Nanobody variants against arsenate reductase

The target is arsenate reductase from Sphingomonadaceae: MTKTATMTFNPRCGTARKTKAILEEEGYDVTVIEYLKTPLSRDELKRLYDRAGMSAKDGLRAKEQIAKDMNLADASDDEILDAMVEHPILVNRPLVETEKGVILARPQDEVRKIL

The starting binder is a nanobody, numbered sequentially along its chain: EVQLVESGGGLVQPGGSLRLSCAASGFTFSDKIMSWVRQAPGKGLEWIGRIFRRGSARYNPSLKSLVTISRDNSKNTLYLQMNSLRAEDTATYYCARGLIPSDSSGGIVRGEGAYWGQGTTVTVSS

Backbone model:
Amino acid sequence: MTKTATMTFNPRCGTARKTKAILEEEGYDVTVIEYLKTPLSRDELKRLYDRAGMSAKDGLRAKEQIAKDMNLADASDDEILDAMVEHPILVNRPLVETEKGVILARPQDEVRKIL
Amino acid sequence: EVQLVESGGGLVQPGGSLRLSCAASGFTFSDKIMSWVRQAPGKGLEWIGRIFRRGSARYNPSLKSLVTISRDNSKNTLYLQMNSLRAEDTATYYCARGLIPSDSSGGIVRGEGAYWGQGTTVTVSS
Repeated sequence: MTKTATMTFNPRCGTARKTKAILEEEGYDVTVIEYLKTPLSRDELKRLYDRAGMSAKDGLRAKEQIAKDMNLADASDDEILDAMVEHPILVNRPLVETEKGVILARPQDEVRKIL
Repeated sequence: EVQLVESGGGLVQPGGSLRLSCAASGFTFSDKIMSWVRQAPGKGLEWIGRIFRRGSARYNPSLKSLVTISRDNSKNTLYLQMNSLRAEDTATYYCARGLIPSDSSGGIVRGEGAYWGQGTTVTVSS
């Protein structure tokens, strides 16, 4: 039976490409979400982070200039989610979902925890 | 079609107060981060602040003591309360969706998907 995984994907991100390769090597049918082109909804982001046991702050690309300009280091998780919807570049990747759970695969080998 | 219409500008004496309004239509206002920006004559855009969908606000540090941003999601309206106005606060004031400051001094870079209105002019003069 084919195992399935869904992941946020930026093709220019090396960690994302390596994570996808691990999933394929392990026999997964991988669906990618190019979240910079087709942004995740607020509800979907919240659901994924909740399933991962992560706050929105844990999923934030805090080093991005836009995150600094918006002072997101001091923002609530609710405010960070709002900002991620408006500015998808803020969403750290790859966020991977399988039947076993959700994980932010940074470094890429973290994905093995949900295989 | 997204529309943002500012109102409430005018002539005010130094030390006075003024409340600007921004009527929003063409999108789900309650789901969006909103901003106020201004442009003084001969100057670049200056970010005033932003307000998140549930009403918390972040301000340009140089203006924090002078302004309060609020929203009424049931009326699709954004507000800017300004107090203790000075001559240097003379500017055209814009409400906006999607604008972000570009640096710590309050400079602005127009973000993708940004919409703003045509502005309302505030003149502070005795």

All structures and binding outcomes here are computed predictions rather than measurements.

1. What do the binder replacements Arg54His, Ser56Lys and Arg58Trp, all in CDR2, do to affinity? Predicted affinity decreases, so the starting design remains the baseline. Neither design can be placed reliably on the target, which leaves no contacts to explain the result.

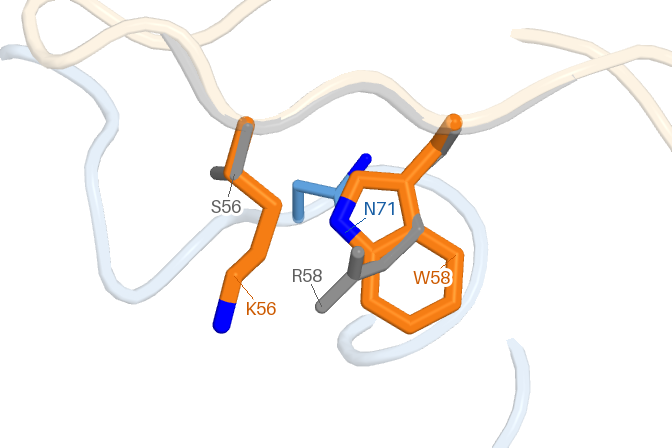
Arg58Trp and Ser56Lys near target Asn71, with the old binder overlaid on the new pose, old side chains gray, new ones orange and target residues blue. The close-ups each come from a single predicted structure, whose polar contacts are dashed; the text follows the consensus of the predictions, so the two can differ.

2. Would Leu99Phe, in CDR3, disrupt binding? Yes, predicted binding weakens. The larger, stiffer ring may fit less well than leucine, but without a dependable pose that is a guess.

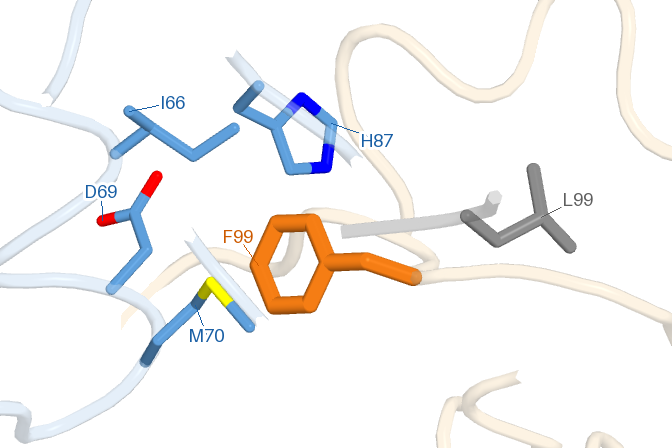
Leu99Phe with target Ile66, Asp69, Met70 and His87.

3. Can a design with Asp103Asn, also in CDR3, out-bind the baseline? Yes, by a wide predicted margin, and it becomes the new baseline. The binder now has a well-defined pose, with Asn103 just grazing target Asp69. Asparagine keeps aspartate's shape without its charge, so the gain probably reflects relief of repulsion between two acids.

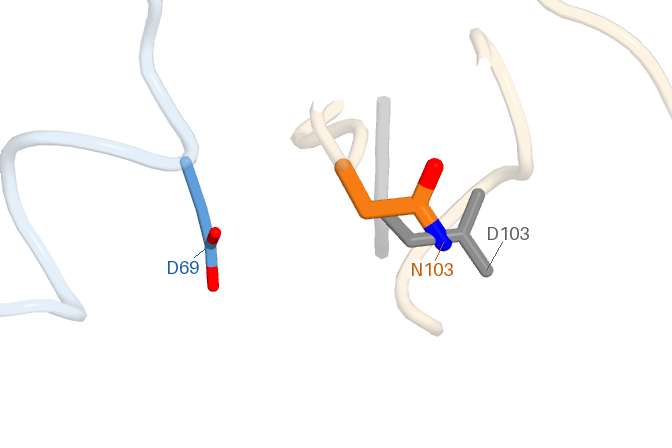
Asp103Asn beside target Asp69.

4. Binder Arg53 forms salt bridges with target Asp78 and Asp82, close to the target's like-charged Arg42. Binder Leu99 rests against target Met70, Ala83 and His87, with backbone hydrogen bonds to Glu86 and His87. How do Arg53Gln and Leu99Phe look for binding? Poor: predicted binding deteriorates sharply, and no reliable pose remains. Two well-connected positions change together, and either could be responsible.

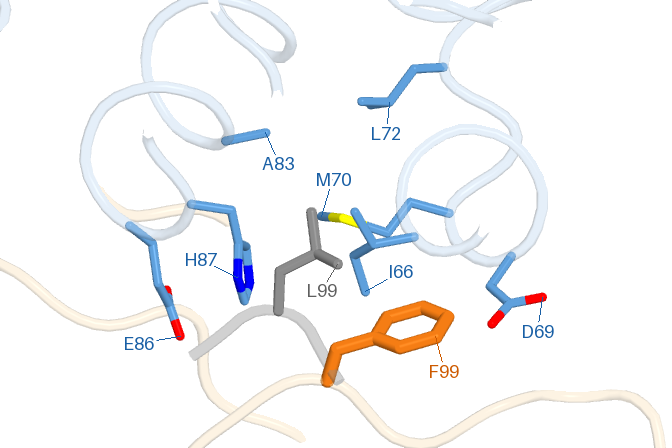
Leu99Phe among target residues including Met70, Ala83, Glu86 and His87.

5. Binder Phe52, in CDR2, lies against target Glu79. Does the Phe52His design lose affinity? Yes, the predicted loss is large, and its placement becomes uncertain. Although the neighbor is an acid, this position seems to prefer a broad nonpolar ring to a smaller, polar one.

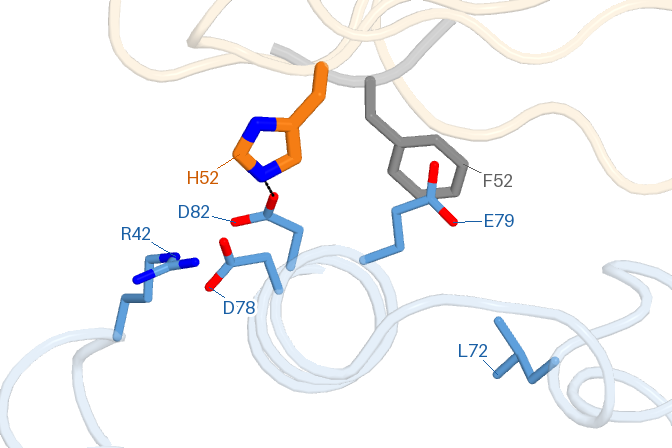
Phe52His near target Asp78, Glu79 and Asp82.

6. Would Phe52Lys and Arg53Glu disrupt binding, given that they replace the ring on target Glu79 and the bridges to Asp78 and Asp82? Yes, modelled binding is severely disrupted, with no trustworthy pose. The aspartates would plausibly repel glutamate, and lysine lacks a flat packing face, but these effects cannot be separated.

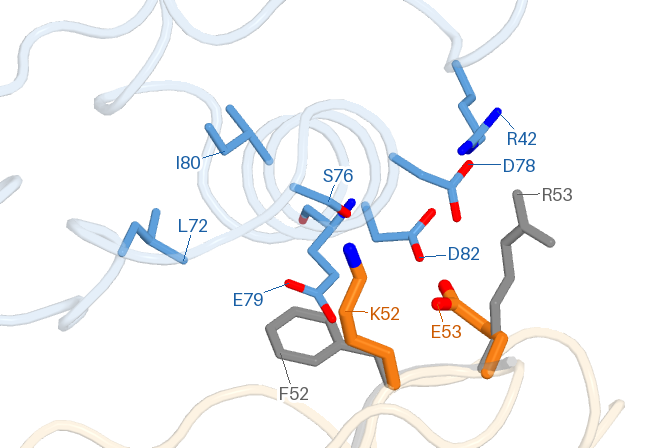
Arg53Glu and Phe52Lys overlaid on the earlier design's pose, near target Arg42, Asp78, Glu79 and Asp82.

7. Binder Lys32, in CDR1, brushes target Glu86, while binder Arg54 pairs with target Asp78. In CDR3, Pro101 sits against target Asp69, Met70 and His87. Can a design with Lys32Tyr, Arg54Ser and Pro101Gly out-bind the baseline? No, it is predicted to fall short. The new residues only skim target Glu86, Asp82 and Met70, respectively. Despite some new contacts elsewhere, both salt bridges to Asp78 and some CDR3 backbone hydrogen bonds disappear, which may explain the decline.

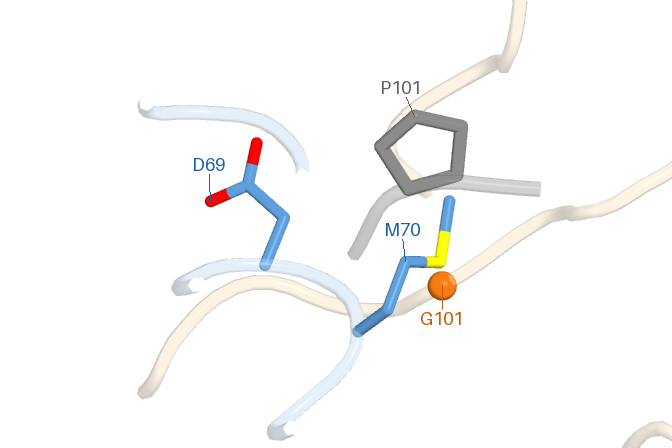
Pro101Gly near target Asp69 and Met70, with the old binder overlaid on the new pose.

8. Binder Ser102 hydrogen-bonds to target Asn71 and, backbone to backbone, to Asp69, while binder Arg54 bridges to target Asp78. How do Arg54His and Ser102Asp look? Poor, with predicted binding much worse. In a shifted pose, His54 leans on Asp78 without a salt bridge, and Asp102 finds no lasting partner. Removing a positive charge and adding a negative one probably suits this acidic surface badly.

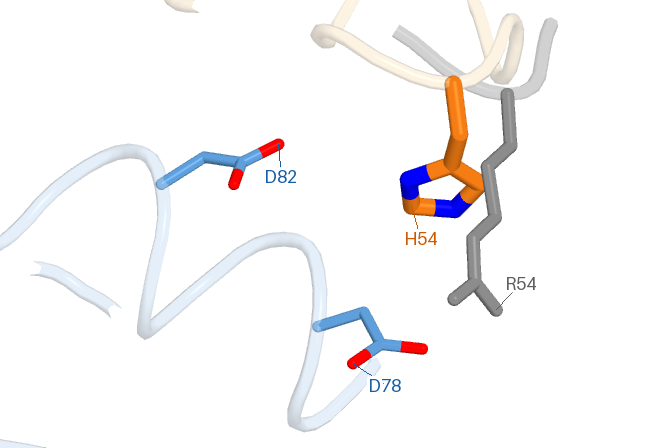
Arg54His with target Asp78 and Asp82.

9. In CDR1, Lys32 grazes target Glu86, and Ile33 presses on target Asp82 and Glu86, bonding to the latter through its backbone. Binder Arg53 bridges target Asp78 and Asp82. Do Lys32His, Ile33Met and Arg53Asp cost affinity? Yes, computed affinity falls steeply, and the pose is unresolved. An acid facing two acids is a plausible cause, though the CDR1 replacements may contribute.

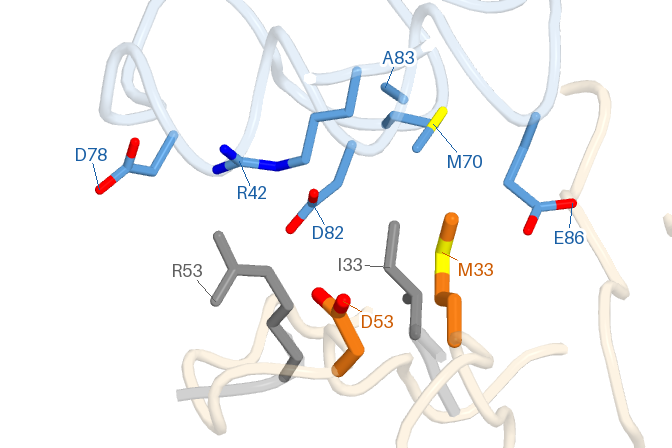
Ile33Met and Arg53Asp near target Arg42, Asp78, Asp82 and Glu86.

10. Binder Leu99 contacts target Met70, Ala83 and His87, and Val109, further along CDR3, meets target Asp69. What is the effect of Leu99Phe with Val109Thr? Predicted affinity decreases greatly, and no clear pose emerges. The ring may crowd its site, and threonine makes a nonpolar contact more polar, but neither is tested alone on this baseline.

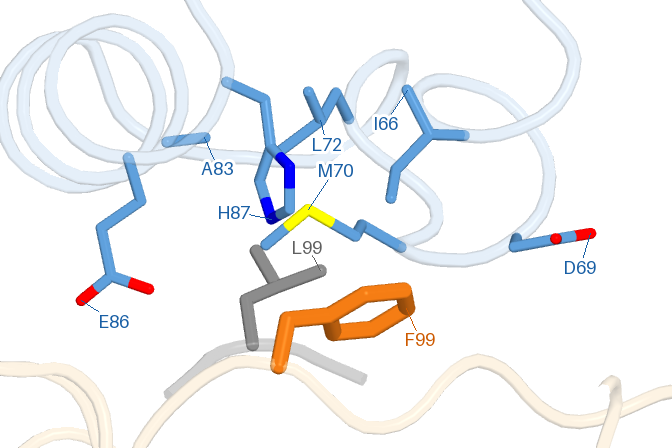
Leu99Phe with target Asp69, Met70, Ala83 and His87.

11. Binder Ala57, in CDR2, has no steady target contact, unlike Arg53 at the target's aspartates and Leu99 at its Met70 patch. Would Arg53Leu, Ala57Thr and Leu99Phe disrupt binding? Yes, predicted binding suffers. Leu53 touches target Asp82 and bonds to it through the backbone but cannot form salt bridges, while Phe99 keeps only Met70. Binder Ile33 also lets go of target Glu86, so the loss is probably spread across the interface.

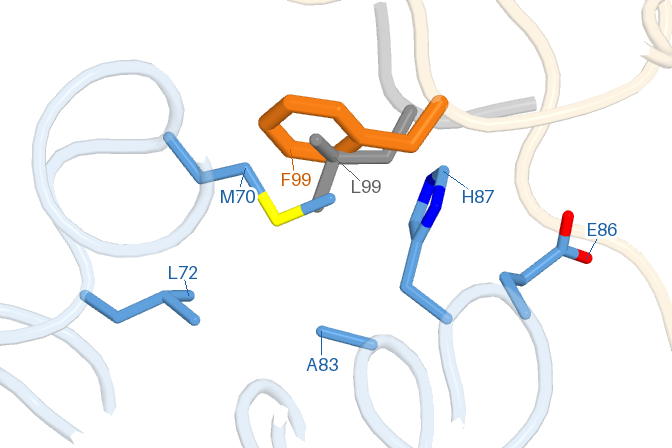
Leu99Phe alongside target Met70, Leu72, Ala83, Glu86 and His87.

12. Binder Ile100 makes no lasting contact, while Pro101 lies against target Asp69, Met70 and His87. Can a design with Ile100Glu and Pro101Gly out-bind the baseline? Yes, it is predicted to bind far better, and both replacements are carried forward. The pose shifts, Glu100 settles against target Ile66, Met70 and His87, and Gly101 only brushes Asp69. Binder Arg50 and Phe52 also gain packing against Met70. Glycine's flexibility may let the loop reseat, although neither replacement can be credited alone.

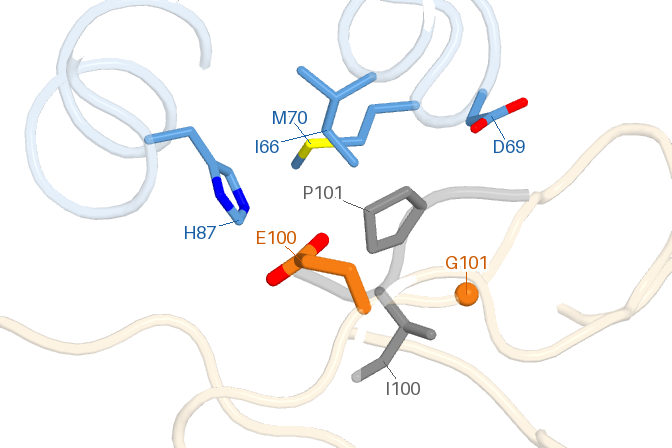
Ile100Glu and Pro101Gly with target Ile66, Asp69, Met70 and His87.

13. Binder Arg53 still bridges target Asp78 and Asp82, and binder Arg58 pairs with target Glu79. How do Arg53Gln and Arg58Lys look? Poor: modelled binding deteriorates greatly. Lys58 preserves its salt bridge, whereas Gln53 offers only packing and a hydrogen bond to the backbone of Asp82. The missing charge may matter, as may the contacts that CDR3 loses with target Asp69.

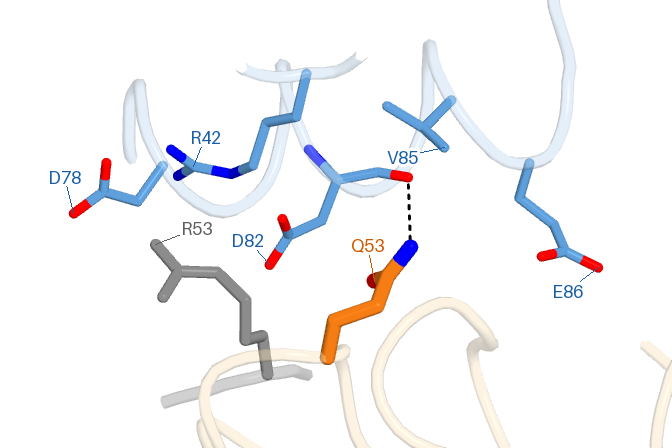
Arg53Gln among target Arg42, Asp78, Asp82, Val85 and Glu86.

14. Binder Arg53 and Arg54 both pair with target Asp78, and binder Asn103 shares a backbone hydrogen bond with target Asp69. Does a design with Arg53Leu, Arg54Ser and Asn103Ile lose affinity? Yes, predicted affinity drops. Ile103 keeps the backbone bond, Leu53 stays against target Asp82, and Ser54 scarcely reaches that residue. The vanished salt bridges are a likely explanation.

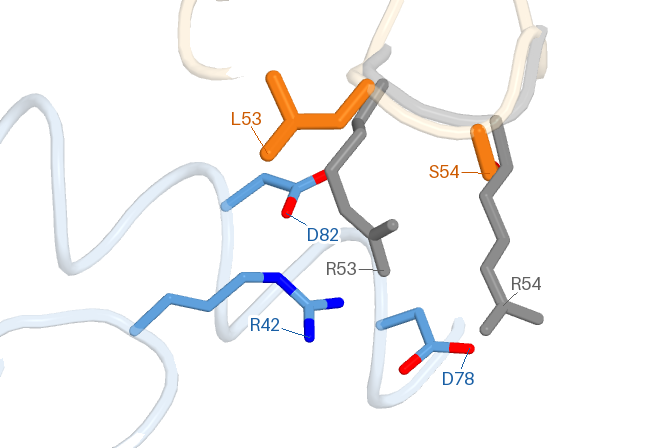
Arg53Leu and Arg54Ser with target Arg42, Asp78 and Asp82.

15. Binder Asp31, in CDR1, skims target Glu86. In CDR3, Glu100 rests on target Ile66, Met70 and His87, and Ile108 has no steady partner. What do Asp31Glu, Glu100Ile and Ile108Val do to affinity? Predicted affinity increases, and this design becomes the baseline. Glu31 still skims Glu86, Ile100 just reaches Met70, and Val108 remains unengaged. As the pose shifts, binder Leu99 gains target Ile66, and binder Ile33 and Arg50 regain hydrogen bonds to target Glu86 and Met70, though Arg53 loses both salt bridges. Reseating may outweigh that loss, but the contacts do not settle the cause.

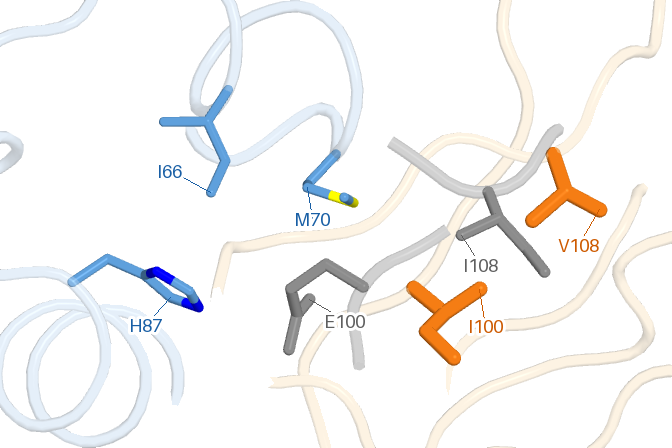
Glu100Ile and Ile108Val with target Ile66, Met70 and His87.

16. Binder Phe52 now lies against target Glu79 and Asp82, binder Arg54 pairs with target Asp78, and binder Leu99 nestles among target Ile66, Met70 and His87. Would Phe52Lys, Arg54His and Leu99Gln disrupt binding? Yes, the predicted disruption is severe, leaving no reliable pose. Making two nonpolar contacts polar while removing a bridging arginine probably takes away too much at once.

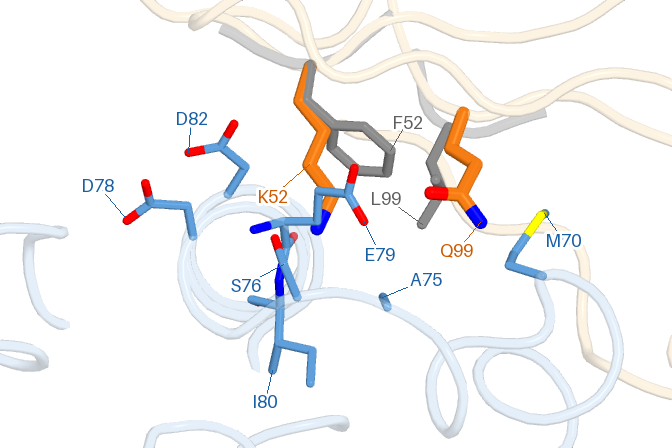
Leu99Gln and Phe52Lys overlaid on the earlier design's pose, near target Met70, Asp78, Glu79 and Asp82.

17. Binder Arg54, Ile100 and Val109 respectively bridge to target Asp78, graze Met70 and rest on Asp69. Can a design with Arg54Glu, Ile100Ser and Val109Lys out-bind the baseline? No, its predicted binding falls short. None of the new residues holds a steady contact, and in the shifted pose binder Leu99 leaves its patch. Repulsion between Glu54 and Asp78 may contribute, along with the lost packing.

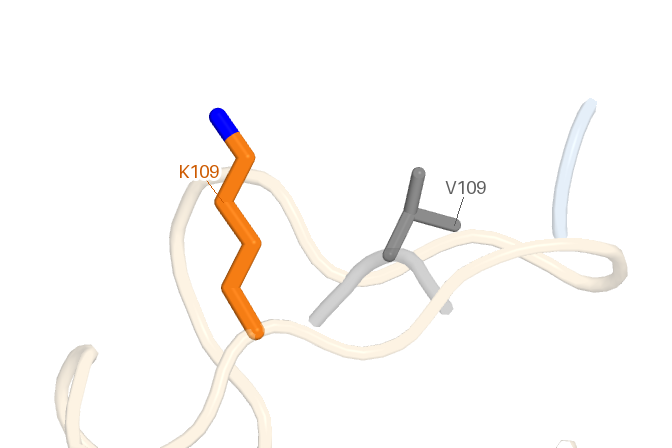
Val109Lys, with the old binder overlaid on the new pose and no target residue close enough to draw.

The best design overall is design 15, which carries Asp31Glu, Pro101Gly, Asp103Asn and Ile108Val and is predicted to bind far better than the start: EVQLVESGGGLVQPGGSLRLSCAASGFTFSEKIMSWVRQAPGKGLEWIGRIFRRGSARYNPSLKSLVTISRDNSKNTLYLQMNSLRAEDTATYYCARGLIGSNSSGGVVRGEGAYWGQGTTVTVSS

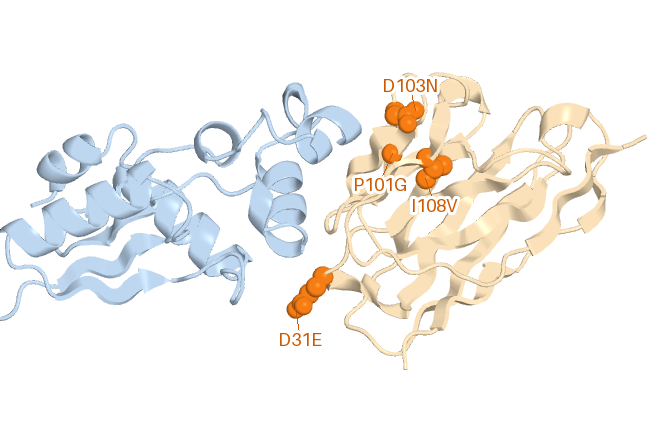
The whole final complex, with the target pale blue, the binder pale orange and side chains that differ from the start as orange spheres.

What, then, does this target want? On its acidic, largely helical surface, the predictions favor a positively charged CDR2, with binder Arg54 pairing with target Asp78, and binder Arg58 and Ser56 engaging target Glu79. They also favor keeping binder Arg53 against target Asp82. Every design replacing it fares worse, although it never changes alone and forms no salt bridge in the final pose.

For packing, the predictions favor binder Phe52 on target Glu79 and Asp82, and the aliphatic binder Leu99 on target Ile66, Met70 and His87. Binder Ile33 covers target Asp82, Ala83 and Glu86, while binder Arg50 and Val109 meet target Met70 and Asp69, respectively. A neutral residue is preferred at binder position 103, and glycine at 101 appears useful only in some combinations.

The predictions argue against histidine or lysine at binder position 52, phenylalanine at 99, and acids at 53, 54, 102 or 103, though much of that evidence comes from combined replacements. Acids at 31 and 100 occur in improved designs, so the cost of a negative charge seems to depend on where it sits.